The binder covers a surface of strands and loops on a Stenotrophomonas fimbrial protein, where nonpolar patches lie among charged side chains. It is a nanobody, numbered sequentially along its chain, as is the target. All structures and outcomes here are computed, so real binding may differ.

Target: MNTLLKKAALVAALATASLSAHAAEVDISVWADVDPTLSLMKADGTALDDSVKLSHDAATGLLIPWSVPVRIHSNDTDKDIEVRLGFDPTLQRDTGGGTPIPLAVSLNGQALTTTARTYDASAIFDGALPGRSIPMDLRIAQGNSTAIADAGKYNGIVRVVMLQAP

Starting nanobody: QVQLVESGGGLVQSGDSLRLSCTASGRSISSYEMGWYRQAPGKRRELVADISTIDFPNYADSVKGRFTISRDNTKDTVYLQMNSLKPEDTAVYYCNAHRGDDGENYWGKGTQVTVSS

This is the structural model for those sequences.
């Protein structure tokens, strides 16, 4: 029996944040490749936004964490899903210079890295909606505690890759 | 517009528990990520805990296992249960409502928590 193992990459939304005197509006792209065996959608059934703005908080000097509920759609809900980042995500200042801002990404409370993490089919596919997982929190936060010093517009990509396990 | 009012702060002793409440008016909080931040004298404001629109909580490392965030959308209220309080938890605690889709971001005026040794 041929197991159709499909690679899906999520389209990262480009985020821009409007900030005060020394802050930046930042967009984070959430990105997916269209794979007829797997997709990631907002929990309300709509597509992920092409870009997401992260708000900067002057009092913390950091980005405010952002989250959205999502569901994995799968053509075979008996298969575990392997999820990883395509690369370590950062925000970079459009005009150059400055220090790149690392991002931390989690799905359903589990940190995502470039090493695949397995989501057990029995844990995420409860049968309530055919072909769809439970709602899971997709969270993007600043990956360090370093206050953002350089004003400007920052952009980057969060790429989430999903594969059905054999 | 969303207005946030914190309550439940006060003076307590090390090891005590305290429960903070933040009540919103103007709109339902059901579509907002809610959070608690704190600012100690001479320090930047820091995230303590937040909770997603599907009730998924996140905590700063310094408070994991001691603090619990929860929300009740029917009362438009978010809570912070603080157990095993330490003097380093002394700060003004601020409620936050954030929605990244439209950039909405609201802050309360804060409530003082003081933990004596």
């Amino acid at each position: 029996m041929n197991t159709l193992l499909k690679k899906a990459a999520l389209v990262a939304a480009l985020a821009t944040a409007s900030l005060s005197a020394h802050a930046a509006e930042v967009d984070i792209s959430v990105w997916a490749d269209v794979d007829p065996t797997l997709s990631l959608m907002k929990a309300d059934g709509t597509a992920l936004d092409d870009s997401v703005k992260l708000s900067h908080d002057a009092a913390t000097g950091l980005l405010i964490p952002w989250s959205v509920p999502v569901r994995i759609h799968s053509n075979d809900t008996d298969k575990d899903i392997e999820v990883r980042l395509g690369f370590d995500p950062t925000l970079q200042r459009d005009t150059g210079g400055g220090t790149p801002i690392p991002l931390a990404v989690s799905l359903n409370g589990q940190a995502l890295t470039t090493t695949a993490r397995t989501y057990d089919a029995s844990a995420i596919f409860d049968g309530a909606l055919p072909g769809r997982s439970i709602p899971m929190d997709l969270r993007i936060a600043q990956g360090n505690s370093t206050a953002i010093a350089d004003a400007g517009k920052y952009n980057g990509i969060v790429r989430v890759v999903m594969l059905q396990a054999p | 517009q969303v207005q946030l009012v914190e309550s439940g702060g006060g003076l307590v002793q090390s090891g005590d528990s305290l429960r903070l409440s933040c009540t919103a008016s103007g709109r339902s909080i059901s579509s907002y990520e809610m959070g608690w931040y704190r600012q100690a004298p001479g320090k930047r404001r820091e995230l303590v805990a937040d909770i997603s629109t599907i009730d998924f909580p996140n905590y700063a490392d310094s408070v994991k296992g001691r603090f619990t965030i929860s929300r009740d959308n029917t009362k438009d209220t978010v809570y912070l249960q603080m157990n095993s309080l330490k003097p380093e938890d002394t700060a003004v605690y601020y409620c936050n409502a954030h929605r990244g889709d439209d950039g909405e971001n609201y802050w309360g005026k804060g409530t003082q928590v003081t933990v004596s040794s």

Each design makes swaps in the template, the best binder so far, and is compared with it.

The first design is S52V/I54F, in CDR2. Binder S52 hydrogen-bonds to target D137, while I54 rests on target P69, P135, M136 and D137. Does this enhance predicted affinity, reduce it, or leave it alone?

Result: It reduces it sharply, and no reliable pose emerges. Valine lacks the hydroxyl, and phenylalanine may crowd the patch.

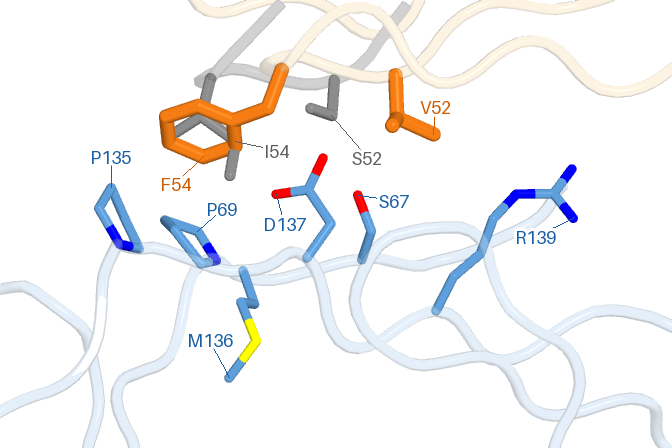
S52V/I54F near target P69 and D137, with old side chains gray, new ones orange and target residues blue. These views use one predicted model apiece and draw its polar contacts as dashes; some don't hold up in repeat predictions, and the text doesn't count them.

S52Y/H98Y places tyrosines at that serine and at CDR3's H98, which leans on target I64. Should we expect a boost in binding?

Result: No, expect a steep decline. The model cannot place the binder confidently, perhaps because one or both rings lack room.

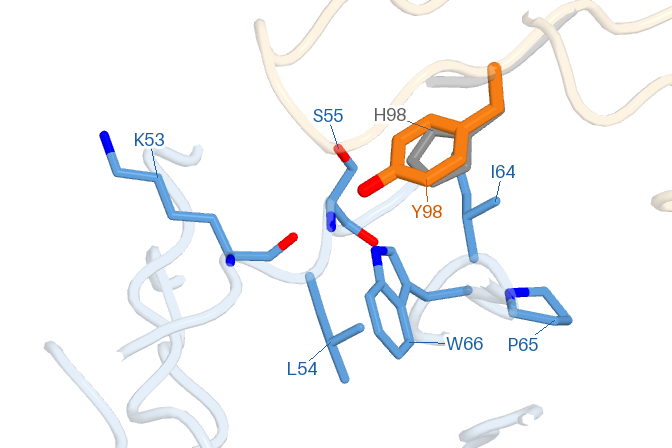
H98Y, overlaid on the template's pose, near target I64 and P65.

In D50E/G100M, binder D50 forms a salt bridge with target R139, and G100 grazes target K53 and W66. How does the variant fare?

Result: Far worse in prediction, with no dependable pose. Glutamate keeps the charge but may overreach, while methionine may hinder a loop that needs glycine.

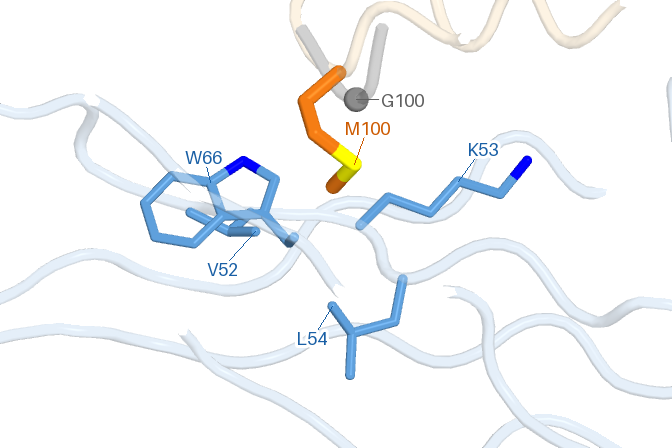
G100M near target K53 and W66.

I54S/D101K shrinks the isoleucine on target P69 and reverses the charge of binder D101, which sits near target D49. Is it predicted to bind more strongly?

Result: No, much more weakly, and its placement is uncertain. Lysine should suit an acidic neighbor, so lost nonpolar contact at 54 is a plausible, unproven cause.

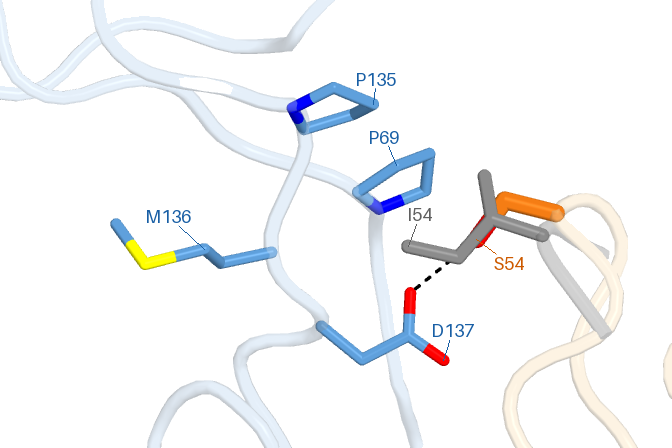
I54S near target P69, P135 and M136.

T53S/F56L alters binder T53, which brushes target P69, and F56, which lies against target N108, G109 and D137. Would you class it as enhancing, reducing or neutral?

Result: It reduces predicted affinity. Serine still brushes P69, but leucine misses G109, possibly covering that loop less well than a flat ring.

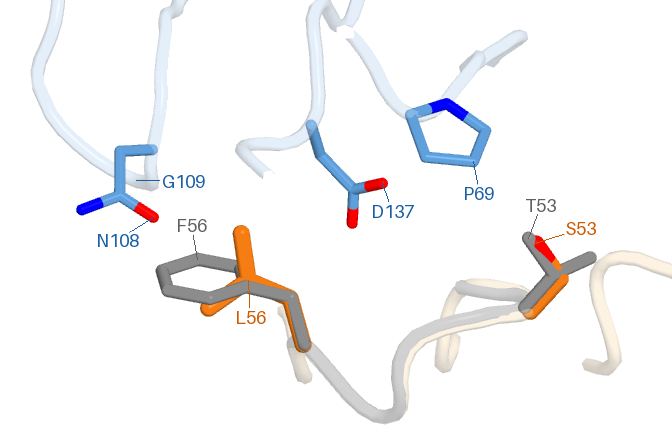
T53S/F56L near target P69, N108 and G109.

I54V/N105F trims the isoleucine beside target P135 and enlarges binder N105, which only skims target I64. Is a boost likely?

Result: No, a large drop is predicted, without a trustworthy pose. Even one carbon may matter at 54, though the new ring could equally be responsible.

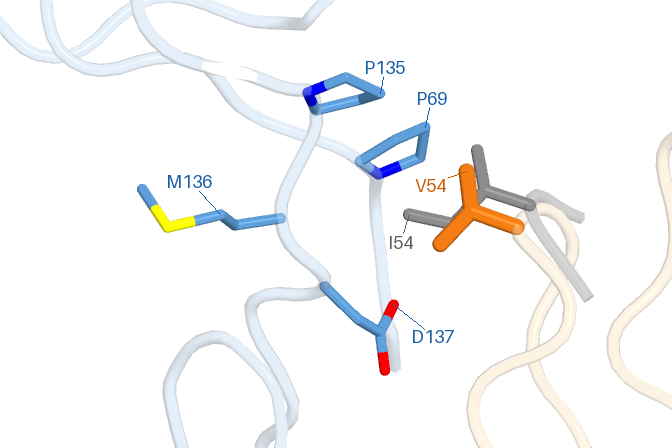
I54V near target P69, P135 and M136.

S52N/N96H replaces the binder's hydrogen-bond partner for target D137, along with N96, which has no lasting contact. How does it compare?

Result: It fares worse in the model. N52 keeps the bond and H96 reaches target I64, but binder E33 leaves target W66. The larger side chains may shift the fit.

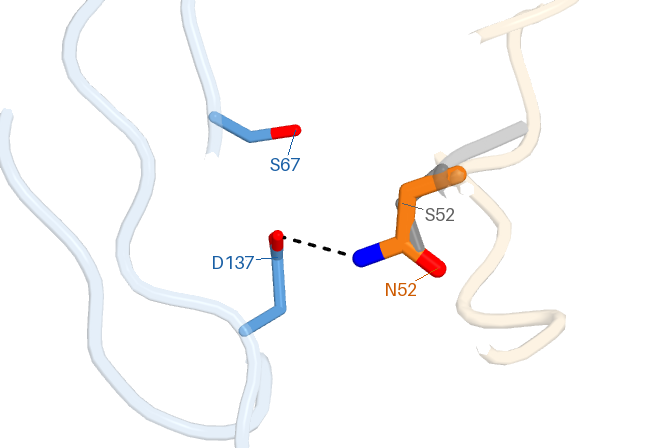
S52N near target S67 and D137.

E33L/H98N changes CDR1's E33, which touches target W66 and hydrogen-bonds to S67, and the histidine on target I64. Is stronger binding predicted?

Result: Yes, and this becomes the template. L33 settles on target P65, while N98 keeps the I64 contact and hydrogen-bonds to the P65 backbone. Nonpolar contact and a well-placed amide may together outweigh the lost bonds to S67.

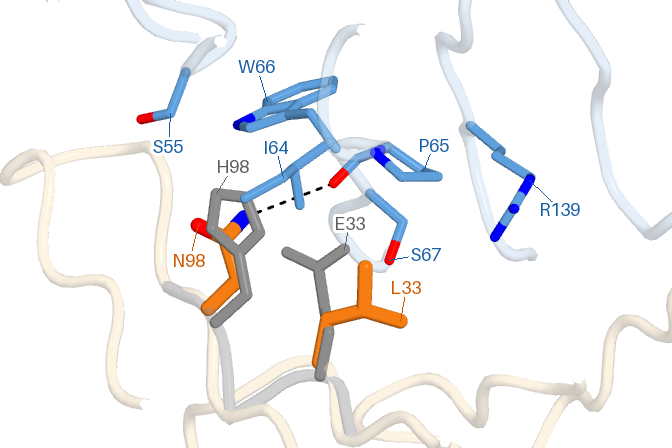
E33L/H98N near target I64, P65, W66 and S67.

L33H/I54D makes polar both the new leucine on target P65 and the isoleucine on target P69 and P135. Is the effect enhancing, reducing or neutral?

Result: Strongly reducing, by prediction, and no convincing pose remains. Both sites lose a greasy side chain, and aspartate may also repel target D137.

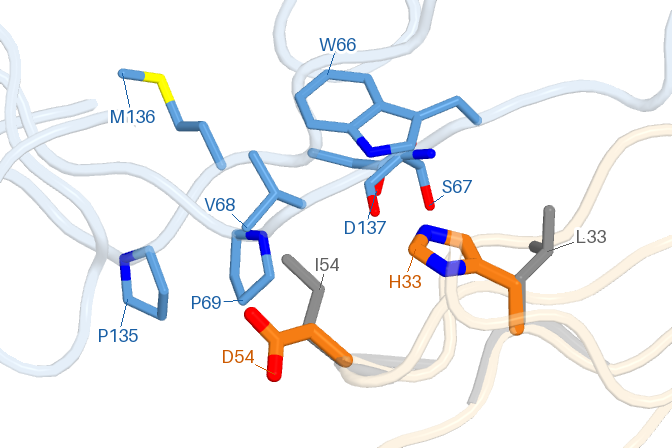
L33H/I54D, overlaid on the template's pose, near target P69, P135 and D137.

N58Y/G100F adds rings at binder N58, which rests against target R139, and at the glycine near target W66. Should we expect a gain?

Result: No, expect a decline. Y58 stays on R139 and F100 meets W66, yet binder W107 loses its contact with target D57. Extra bulk may win contact in one place at the expense of another.

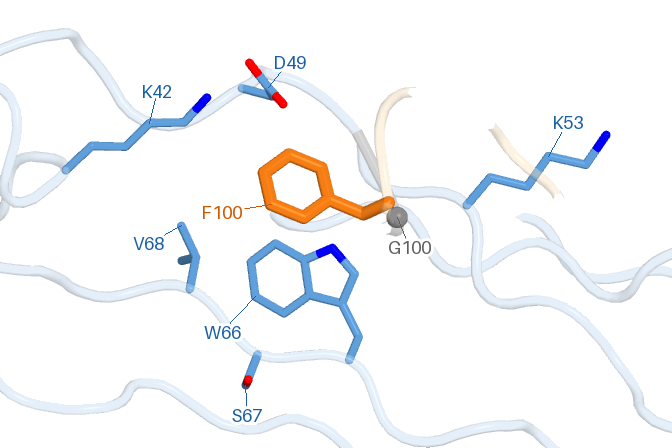
G100F near target K53 and W66.

T53E/P57A replaces the threonine at the edge of target P69 and binder P57, which makes no steady contact. How does this one fare?

Result: It fares better in prediction and is the new template. E53 now lies against P69, probably using the carbons of its longer side chain. A57 stays clear of the target, though removing proline could relax CDR2, so the credit cannot be divided.

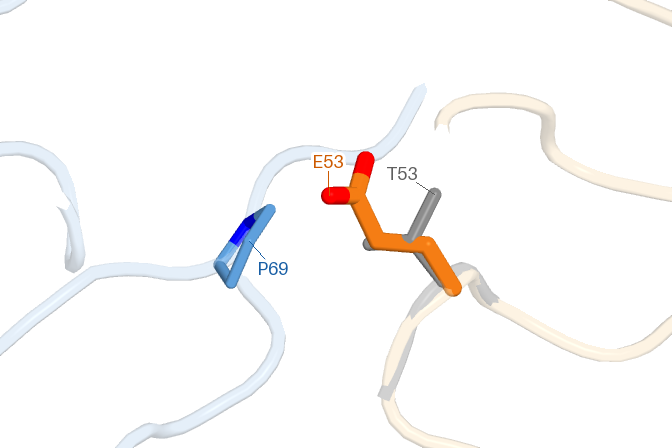
T53E near target P69.

S52T/G100I introduces branched side chains at binder S52, now only grazing target S67 and D137, and G100, lightly touching target V52, K53 and W66. Is it predicted to bind more tightly?

Result: No, far more weakly, with no settled pose. Branching near the backbone may be hard to accommodate at either site.

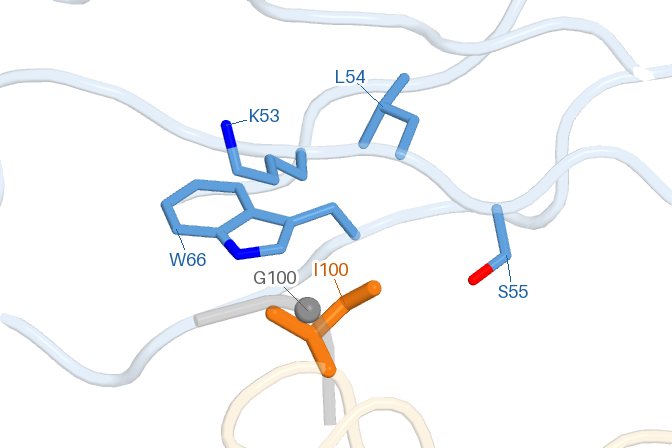
G100I near target K53 and W66.

S52L/F56N enlarges that same serine and exchanges the binder's ring on target N108, G109 and D137 for an amide. Which class fits: enhancing, reducing or neutral?

Result: Reducing, with a large predicted loss. L52 contacts target S67, V68, P69 and D137, but N56 retains only D137. Binder I54 loses P69, P135 and M136, and binder E53 approaches the like-charged D137. Leucine may be displacing its neighbors.

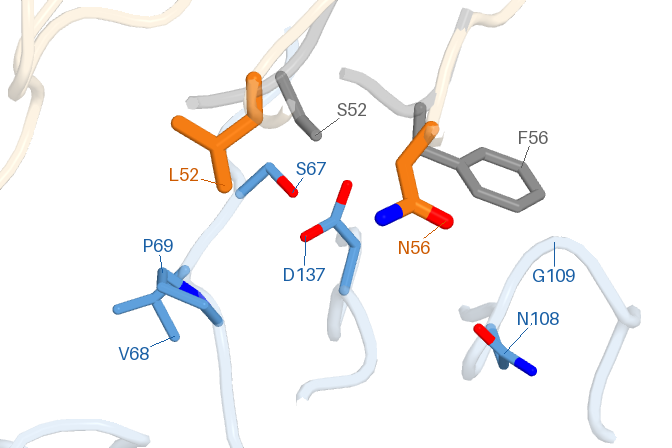
S52L/F56N near target P69, N108 and D137.

F56L/D101S revisits that ring and removes the binder's acid near target D49. Should binding improve?

Result: No, expect little change, and the template stays. L56 again misses G109, S101 skims target D49 and W66, and binder W107 gains target I64. Relief of charge repulsion may offset a cost from leucine, or leucine may cost little.

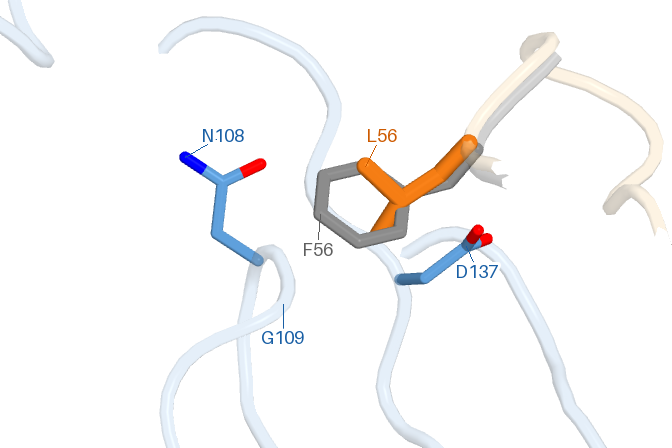
F56L near target N108, G109 and D137.

E53T/N98D restores threonine where binder E53 meets target P69, and puts an acid at N98, which bonds to the target's P65 backbone. How does it compare with the template?

Result: Far worse in the model. T53 hardly reaches P69, and D98 keeps I64 but loses the hydrogen bond, probably because aspartate cannot donate one to a backbone carbonyl.

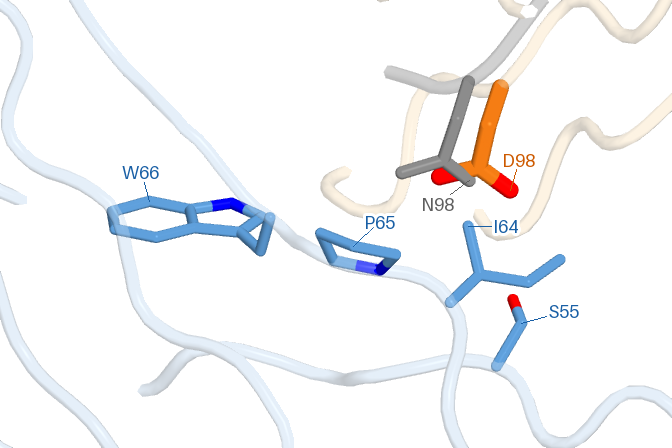
N98D near target I64 and P65.

The best design overall carries E33L/T53E/P57A/H98N. It is predicted to bind far better than the starting nanobody, with a confidently modelled interface.

Final nanobody: QVQLVESGGGLVQSGDSLRLSCTASGRSISSYLMGWYRQAPGKRRELVADISEIDFANYADSVKGRFTISRDNTKDTVYLQMNSLKPEDTAVYYCNANRGDDGENYWGKGTQVTVSS

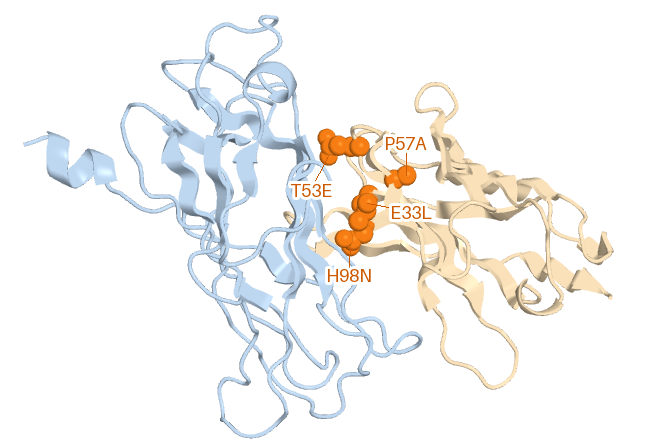
The final complex, with the target pale blue, the binder pale orange and the changed side chains as orange spheres.

Against this target, the predictions favor close nonpolar contact on its prolines, supported by well-placed polar groups. In CDR2, that means isoleucine at 54 on target P69, P135 and M136, glutamate at 53 alongside P69, and phenylalanine at 56 over N108 and G109, though leucine there can be tolerated. Binder D50 and N58 meet target R139. Around target I64 and P65, the favored pair is leucine at binder 33 and a hydrogen-bond donor, asparagine, at 98. In the framework, R45 pairs with target D57 and Y37 rests on target T60, although neither is tested by a swap.

The predictions argue against enlarging binder S52 or G100, replacing I54, or putting an acid at 98. Because every design pairs its swaps, these preferences are inferences from combinations.